Engineer: This site poses a mixed chemical problem. Leucines, a methionine, a proline and glycines offer a greasy, uneven surface, but glutamates and lysines sit around it, and a nearby strand exposes polar backbone. A binder has to bury the first without stranding the second. The target is a putative quinol monooxygenase from Robiginitalea, and the binder is a 92-residue, three-helix minibinder.

Target sequence: MKQLDATARFRIKPGQMEPFKKIAAQMIAAVQEKELGAGCLRYDWFYNEELSECLVREIYRDSAAVLQHMENVGPMLGQLLTISELSLQACGTPSEELKKASEGMAITYYHFEAGA

Starting binder sequence: DDDDDDELKEQIIRFLKFFVKVAVAKVAKKPPSEETREEAEEVLVEFAKIVAKFAKEHGDGDDSEFVAELFDRIFEAVRKKIDEIEREDEEN

Predicted complex (target, then binder):
């Protein structure tokens, strides 16, 4: 099984930071309840208010966990996408199922080469 | 202004297509059954309700109508796909 280490970058529309954080809190609560410690190994939200940006640092046990996460938080993520622009970078090897499902999304996959 | 709205609508359309693919993949993994079909449809209906409510609360009648029409099209596409899977299973 291959872990997926992802970073979501949200560029938040002017005036939308507080609504954004409110929805984010709901998503964090859902992950804490349903996924953390099982399929989700990290789910941390970082803000740069000067840039009106948010980075979410995420680690999932495998591609199936990513698909389950999207199912669990999909509607709330949909709400965020009405007030922000999203791009995703994922490190690891996605399953064929995840690659196929994520076609057309603003997601970029990077395979492992070397590390310390 | 108008460019920002169009960009958000395009992003939402792309996300809905992704979410539909996730729901269809879930159905394809399980034995065809009324229970599996209902589960997939409930997920999509719940998503549609949340987005429609969000569009309504932000007060633009054009956005609400656009969102409702989009959900009708997506819901029908998923129902059609589920029906195709069930038909293929019955023929086997």
């Amino acid at each position: 099984m291959k872990q997926l280490d992802a970073t979501a970058r949200f560029r938040i529309k002017p005036g939308q930071m507080e609504p954004f954080k409110k929805i984010a809190a709901q998503m964090i609560a859902a992950v804490q309840e349903k996924e953390l410690g099982a399929g989700c190994l990290r789910y941390d939200w970082f803000y740069n208010e000067e840039l009106s940006e948010c980075l979410v640092r995420e680690i999932y046990r495998d591609s199936a966990a990513v698909l389950q996460h999207m199912e669990n938080v999909g509607p709330m993520l949909g709400q965020l996408l009405t007030i922000s622009e999203l791009s995703l970078q994922a490190c690891g090897t996605p399953s064929e199922e995840l690659k196929k499902a994520s076609e057309g999304m603003a997601i970029t996959y990077y395979h492992f080469e070397a590390g310390a | 202004d108008d460019d920002d709205d169009d960009e958000l609508k395009e992003q939402i359309i792309r996300f809905l297509k992704f979410f539909v693919k996730v729901a269809v993949a879930k159905v394809a993994k399980k034995p065809p059954s009324e229970e599996t079909r209902e589960e997939a449809e409930e997920v999509l209906v719940e998503f549609a309700k949340i987005v429609a409510k969000f569009a309504k609360e932000h007060g633009d009648g054009d956005d609400s109508e656009f969102v409702a029409e989009l959900f009708d099209r997506i819901f029908e596409a998923v129902r059609k796909k589920i029906d195709e899977i069930e038909r293929e299973d019955e023929e086997n």

Analyst: One caution: every structure and every binding outcome here comes from computation, not from an experiment.

Engineer: Start with helix 1 of the binder. What's the likely effect of Phe15→Leu?

Analyst: Likely a loss in binding, so the starting design remains the template. Neither version has a confidently predicted pose, so contacts can't explain the result. Leucine is still greasy, but it is smaller and lacks the aromatic ring, which may matter here.

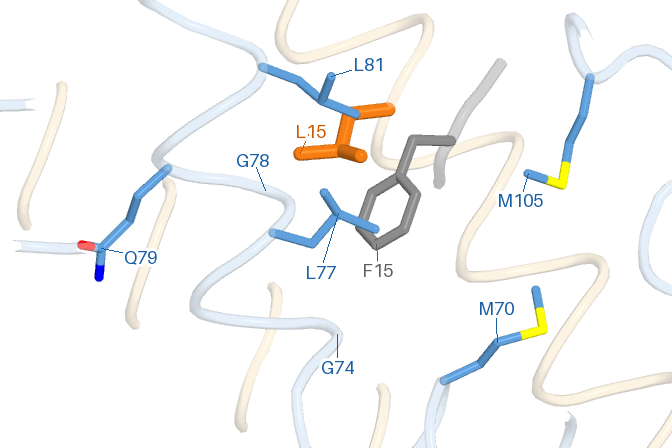
Close-up of Phe15→Leu, with the old side chain in gray, the new one in orange, and target residues Met70, Gly74, Leu77, Gly78, Gln79, Leu81 and Met105 in blue. Each close-up shows one of several predicted models, with close polar atoms joined by dashes; the text follows the consensus of the predictions, so the two can differ.

Engineer: In helix 2, does Ile50→Glu weaken binding?

Analyst: No, it is predicted to strengthen it, and this design becomes the template. Ile50 has no dependable pose to describe. Glu50 is modelled against the target's Pro75 and Gln79, with a hydrogen bond to Gln79. A charged, polar side chain plausibly suits that glutamine better than a greasy one.

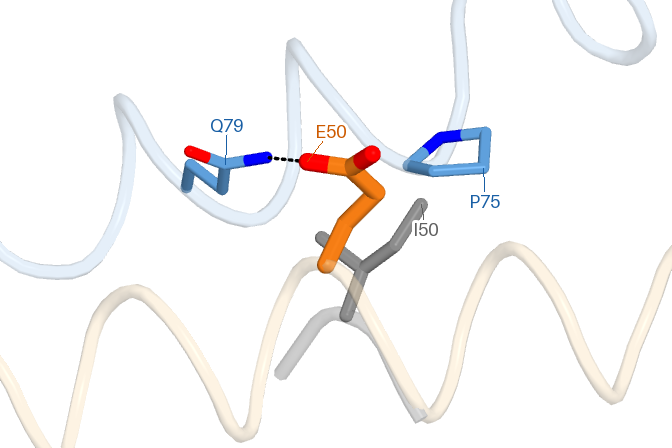
Close-up of Ile50→Glu, with target residues Pro75 and Gln79.

Engineer: Back in helix 1, is Gln11→Leu something I'd regret ordering, binding-wise?

Analyst: Probably; predicted binding gets much worse, and the template stays. The Gln11 side chain hydrogen-bonds to the target's backbone at Leu81, Ser84 and Leu86, and rests against Leu81 and Glu85. Leu11 has no reliably modelled pose. Leucine cannot form those hydrogen bonds, which is the likely cost.

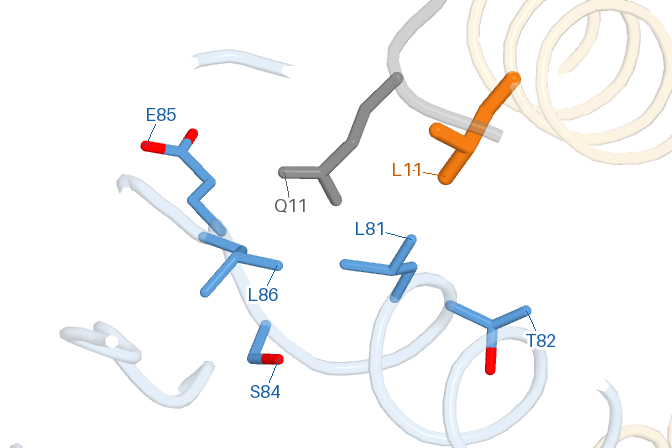
Close-up of Gln11→Leu, with target residues Leu81, Thr82, Ser84, Glu85 and Leu86.

Engineer: I would like to know how the Gln11→Trp variant compares with the template in its affinity for the target.

Analyst: It is expected to fall short of the template, which is kept. The same glutamine hydrogen bonds to the target backbone are at stake, and Trp11 settles into no trustworthy pose. Tryptophan is far bulkier and has less hydrogen-bonding capacity than glutamine, so it is probably a poor stand-in.

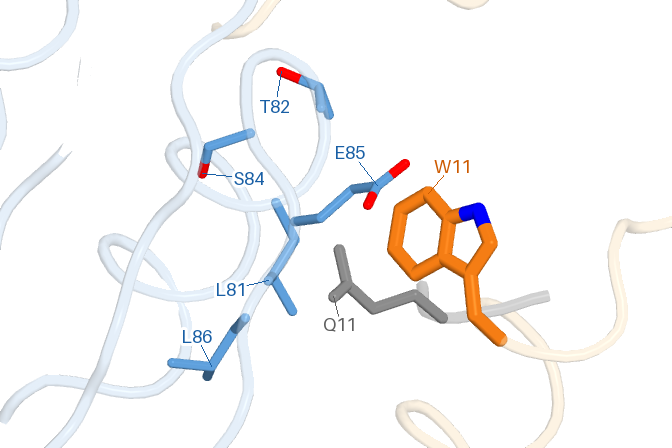
Close-up of Gln11→Trp, with target residues Leu81, Thr82, Ser84, Glu85 and Leu86.

Engineer: What's the likely effect of Gln11→Asp together with Phe47→Ala in helix 2?

Analyst: Likely a loss in binding, and the template is unchanged. Gln11 holds the strand backbone as before, while Phe47 lies against the target's Gly74 and Pro75. Neither replacement has a confident pose. Asp11 would bring negative charge near Glu85, and Ala47 gives up an aromatic surface, but the pair can't be separated.

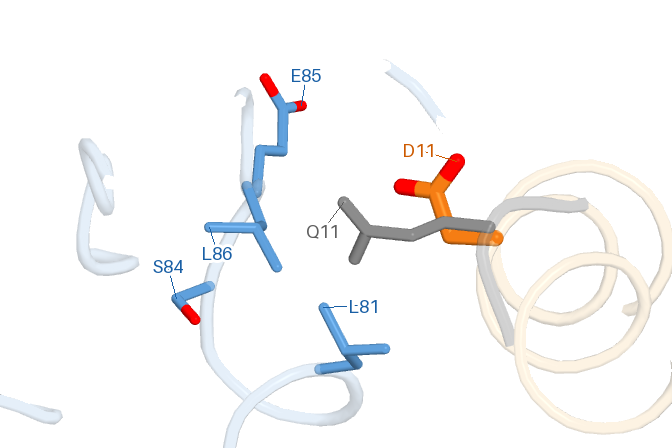
Close-up of Gln11→Asp, with target residues Leu81, Ser84, Glu85 and Leu86.

Engineer: Does Lys21→Gln, in helix 1, weaken binding?

Analyst: No, it is predicted to strengthen it by a wide margin, and it joins Glu50 in the new template. Residue 21 touches the target's Ala101 either way, so the direct contact explains little. The modelled pose shifts: Val22 gains Leu67, Arg37 gains Lys100 and Val67 gains Gln79. In exchange, Arg14 loses a hydrogen bond to the backbone of Gly104, and Lys29 loses its salt bridge with Glu97. The new packing may outweigh those losses.

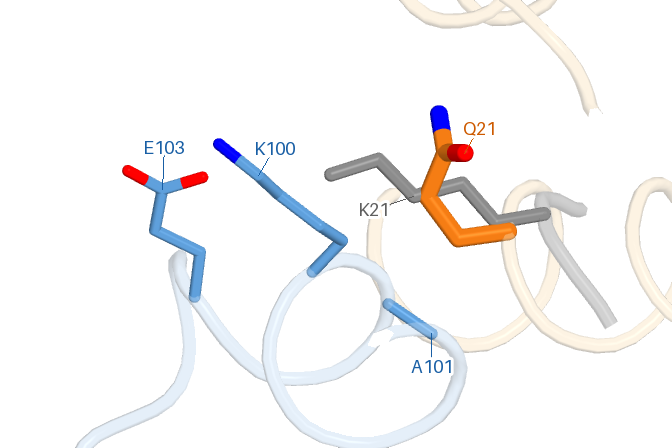
Close-up of Lys21→Gln, with target residues Lys100, Ala101 and Glu103.

Engineer: Is Pro31→Leu, in the loop after helix 1, something I'd regret ordering, binding-wise?

Analyst: Probably; binding is predicted to get much worse, and the template holds. Neither side chain has a steady target contact. Elsewhere, Arg14 gains packing on Gly104, but Arg37 loses Lys100 and Val67 loses Gln79. Proline is the more rigid residue, so leucine may loosen the loop and disturb how the helices sit.

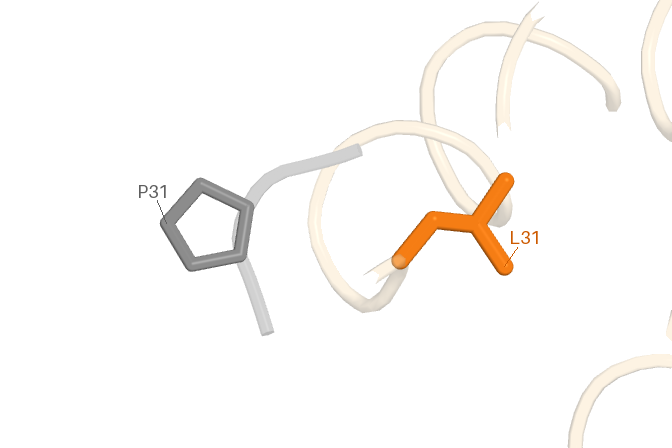
Close-up of Pro31→Leu, with the old binder laid onto the new pose; no target residue is close enough to be drawn.

Engineer: I'd also like to know how a design with Phe19→Tyr in helix 1 and Phe71→Leu in helix 3 compares with the template in affinity.

Analyst: It is predicted to outperform the template and replaces it, with both substitutions carried forward. Tyr19 keeps Phe19's contact with the target's Gly74. Leu71 keeps Pro75 but gives up Gly74. Nearby, Ser64 gains Gln79, and Val67 trades Gln79 for Gly78 and Thr82, while Val22 loses Leu67. The smaller Leu71 may let helix 3 settle better, but neither substitution can be credited alone.

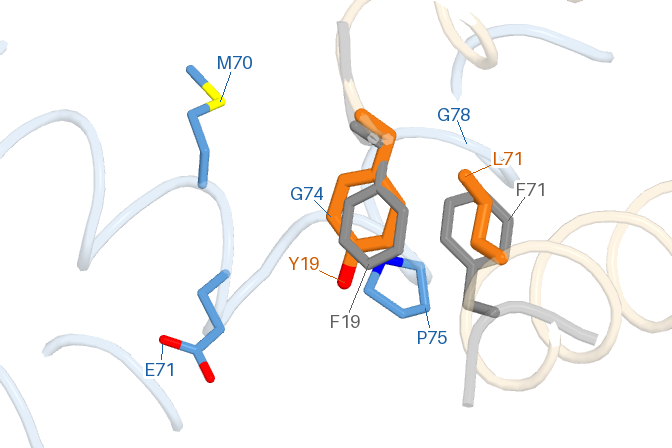
Close-up of Phe71→Leu and Phe19→Tyr, with target residues Met70, Glu71, Gly74, Pro75 and Gly78.

Engineer: What's the likely effect of Ser64→Thr, at the start of helix 3?

Analyst: Likely a large loss in binding; the template stays. Ser64 rests on the target's Gln79, and Thr64 has no steady contact. The pose shifts: Phe47 picks up Gly74 and Pro75 and Val51 picks up Gly78, but Lys26 loses its hydrogen bond to Gln68 and Val67 loses Gly78 and Thr82. Threonine's extra bulk may be too much at this spot.

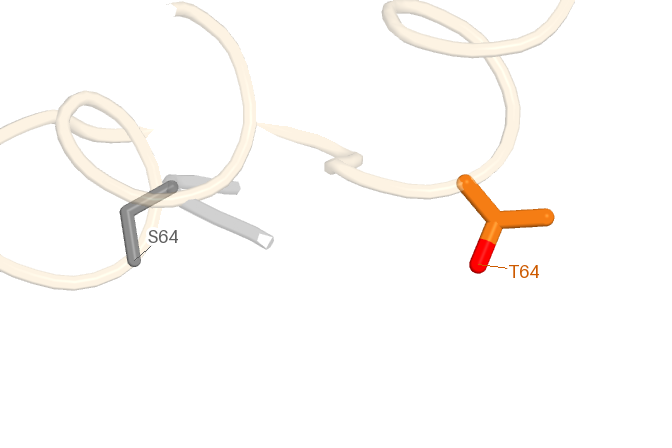
Close-up of Ser64→Thr, with the old binder laid onto the new pose; no target residue is close enough to be drawn.

Engineer: Does Asp72→Thr, also in helix 3, weaken binding?

Analyst: Yes, and the predicted drop is large, so the template is retained. Asp72 only grazes the target's Pro75, and Thr72 only grazes Gln79, so the direct contacts don't account for it. The visible damage is elsewhere: Lys26 loses its hydrogen bond to Gln68, Ser64 loses Gln79 and Val67 loses Gly78.

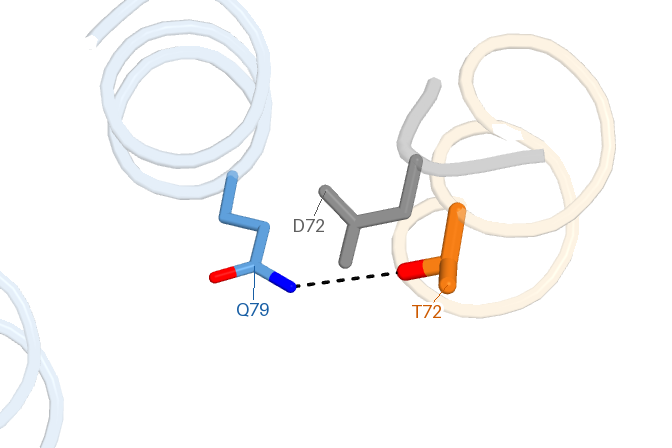
Close-up of Asp72→Thr, with the old binder laid onto the new pose and target residue Gln79.

Engineer: Is Phe18→Trp in helix 1, combined with Pro31→Leu, something I'd regret ordering, binding-wise?

Analyst: Probably; predicted binding is much worse, and the template stands. Phe18 nestles among the target's Met70, Ala101, Ser102 and Met105, whereas Trp18 has no confident pose. Tryptophan may be too large for that pocket, but Pro31→Leu carried a large predicted loss by itself on an earlier template, so the share due to Trp18 is unknown.

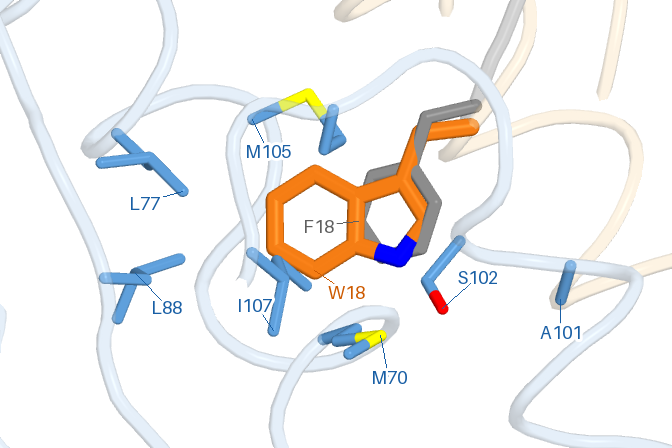
Close-up of Phe18→Trp, with target residues Met70, Leu77, Leu88, Ala101, Ser102, Met105 and Ile107.

Engineer: Phe15→Leu again, now with Phe75→Gly in helix 3. How does that variant compare with the template in affinity?

Analyst: It is predicted to fall far short, and the template is unchanged. Phe15 now has a clear modelled role, touching the target's Gly74, Leu77, Gly78, Leu81 and Met105, while Phe75 covers Glu71. Neither replacement has a confident pose. Both shed aromatic surface, a plausible cause, though this design can't divide the blame.

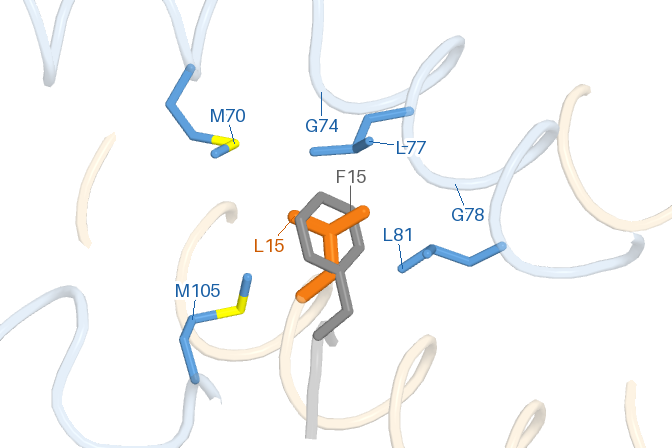
Close-up of Phe15→Leu, with target residues Met70, Gly74, Leu77, Gly78, Leu81 and Met105.

Engineer: What's the likely effect of Lys26→Arg in helix 1?

Analyst: Likely a large loss in binding, so the template remains. Lys26 packs on the target's Leu67 and Glu71, forms a salt bridge with Glu71 and hydrogen-bonds to Gln68. Arg26 keeps the positive charge but has no reliable pose. Charge alone is evidently not enough in the model; arginine's larger head group may not fit.

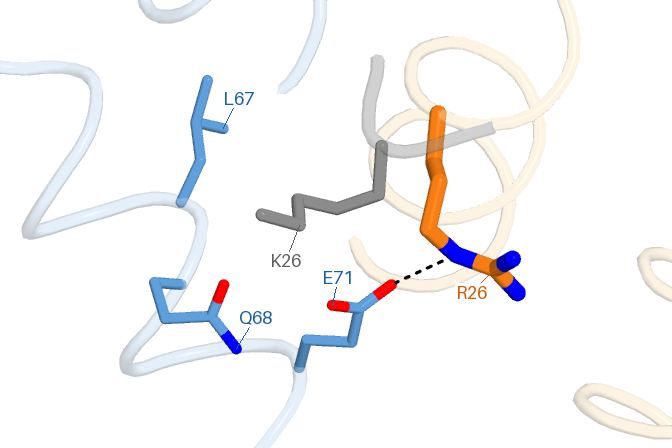
Close-up of Lys26→Arg, with target residues Leu67, Gln68 and Glu71.

Engineer: Does Glu65→Gln, in helix 3, weaken binding?

Analyst: Yes, by a large predicted margin, and the template is kept. Glu65 makes only marginal contact with the target's Gln79, and Gln65 makes none that lasts. Gln11 even gains packing on Glu85. These contacts don't explain the size of the loss.

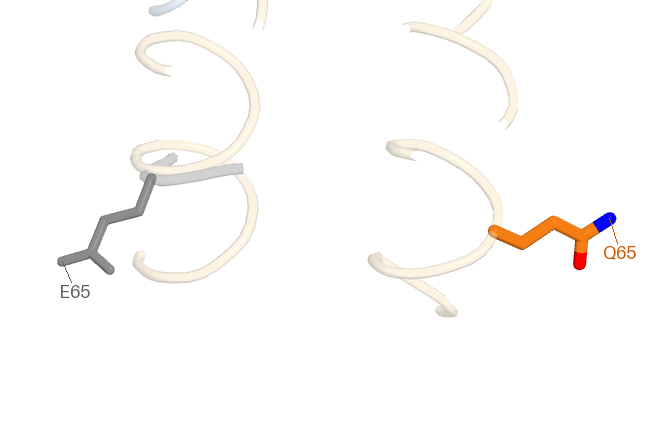
Close-up of Glu65→Gln, with the old binder laid onto the new pose; no target residue is close enough to be drawn.

Engineer: Is Glu7→Gln in helix 1, paired with Phe54→Leu in helix 2, something I'd regret ordering, binding-wise?

Analyst: Probably; binding is predicted to be much worse, and the template stays. On paper the contacts look favorable: Gln7 removes a negative charge sitting near the target's Glu85, Leu54 packs on Gln79 and Thr82 where Phe54 only brushed Thr82, and Gln11 gains Glu85. The loss is unexplained, and the two substitutions can't be told apart.

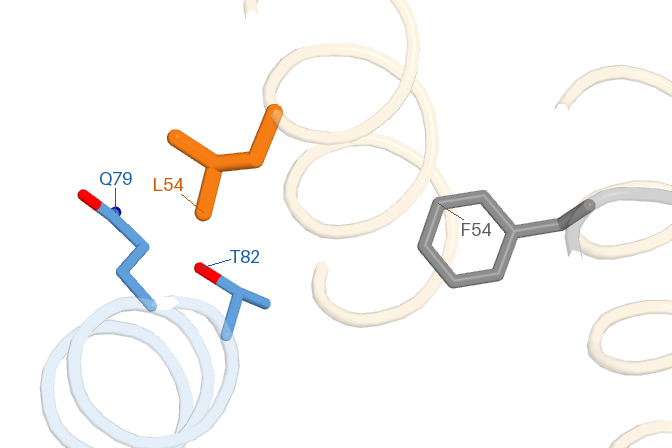
Close-up of Phe54→Leu, with the old binder laid onto the new pose and target residues Gln79 and Thr82.

Engineer: I would like to know how the Leu71→Ala variant compares with the template in its affinity for the target.

Analyst: It is predicted to fall far short, leaving the template in place. Leu71 packs on the target's Pro75; Ala71 reaches nothing steadily. The pose shifts, with Gln11 gaining Glu85 and Phe47 gaining Gly74 and Pro75, while Val22 loses Met70, Lys26 loses its hydrogen bond to Gln68 and Ser64 loses Gln79. Alanine is probably too small to cover the proline.

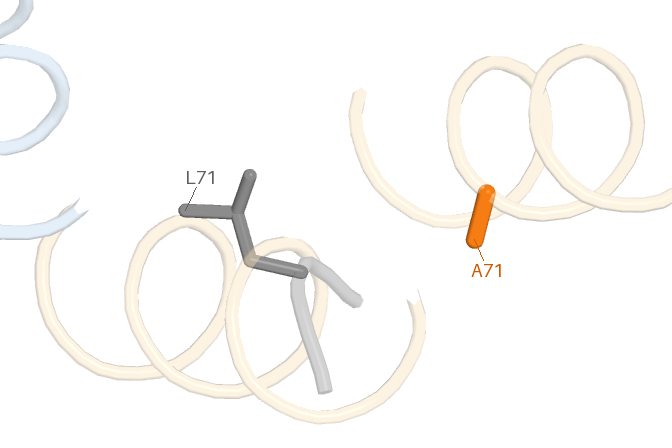
Close-up of Leu71→Ala, with the old binder laid onto the new pose; no target residue is close enough to be drawn.

Engineer: What's the likely effect of Glu34→Tyr, at the start of helix 2?

Analyst: Likely a large loss in binding; the template is not replaced. Glu34 forms a salt bridge with the target's Lys100, and uncharged Tyr34 cannot, which is the likeliest cause. The pose also shifts: Gln11 gains Glu85 and Phe47 gains Gly74 and Pro75, but Ser64 loses Gln79 and Val67 loses Gly78.

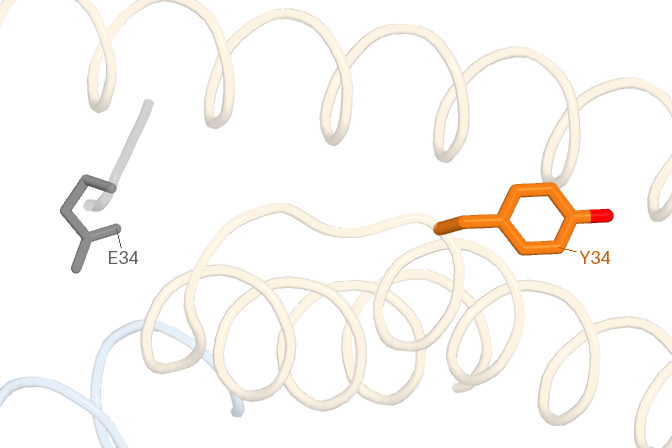
Close-up of Glu34→Tyr, with the old binder laid onto the new pose; no target residue is close enough to be drawn.

Engineer: Which design finishes as the overall best?

Analyst: The one carrying Ile50→Glu, Lys21→Gln, Phe19→Tyr and Phe71→Leu. It is predicted to bind far better than the starting design, through a confidently modelled interface.

Final binder sequence: DDDDDDELKEQIIRFLKFYVQVAVAKVAKKPPSEETREEAEEVLVEFAKEVAKFAKEHGDGDDSEFVAELLDRIFEAVRKKIDEIEREDEEN

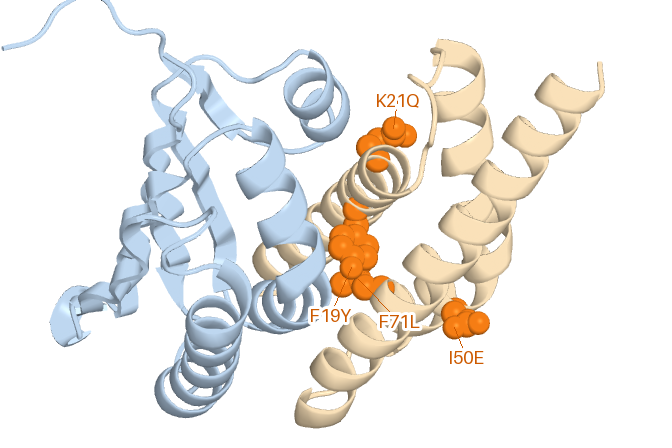
The whole final complex, with the target in pale blue, the binder in pale orange, and the side chains that differ from the start as orange spheres.

Engineer: So what does this target want from a binder?

Analyst: The predictions favor a helix 1 that does most of the work. Position 11 wants glutamine, to hydrogen-bond with the strand backbone; leucine and tryptophan each lose, and aspartate loses in a paired design. Phe15 and Phe18 fill the greasy center. Leucine at 15 loses even alone, while the case against tryptophan at 18 is clouded by its partner. Position 26 wants lysine specifically, not just positive charge. Position 21 favors neutral glutamine over lysine, for reasons the contacts leave open.

Around that core, Glu34 should stay acidic to pair with the target's Lys100. In helix 3, position 71 needs a mid-sized greasy residue to cover Pro75: alanine is too little, and leucine arrived in a winning pair with Tyr19. Ser64 should stay small. Glutamate at 50 helped when introduced, although its early contacts are not among those of the final interface.

Avoid disturbing Pro31, Glu65 and Asp72. They touch the target little or not at all, yet changing any of them is predicted to cost a great deal, so a residue's contacts alone are not a safe guide to what can be changed.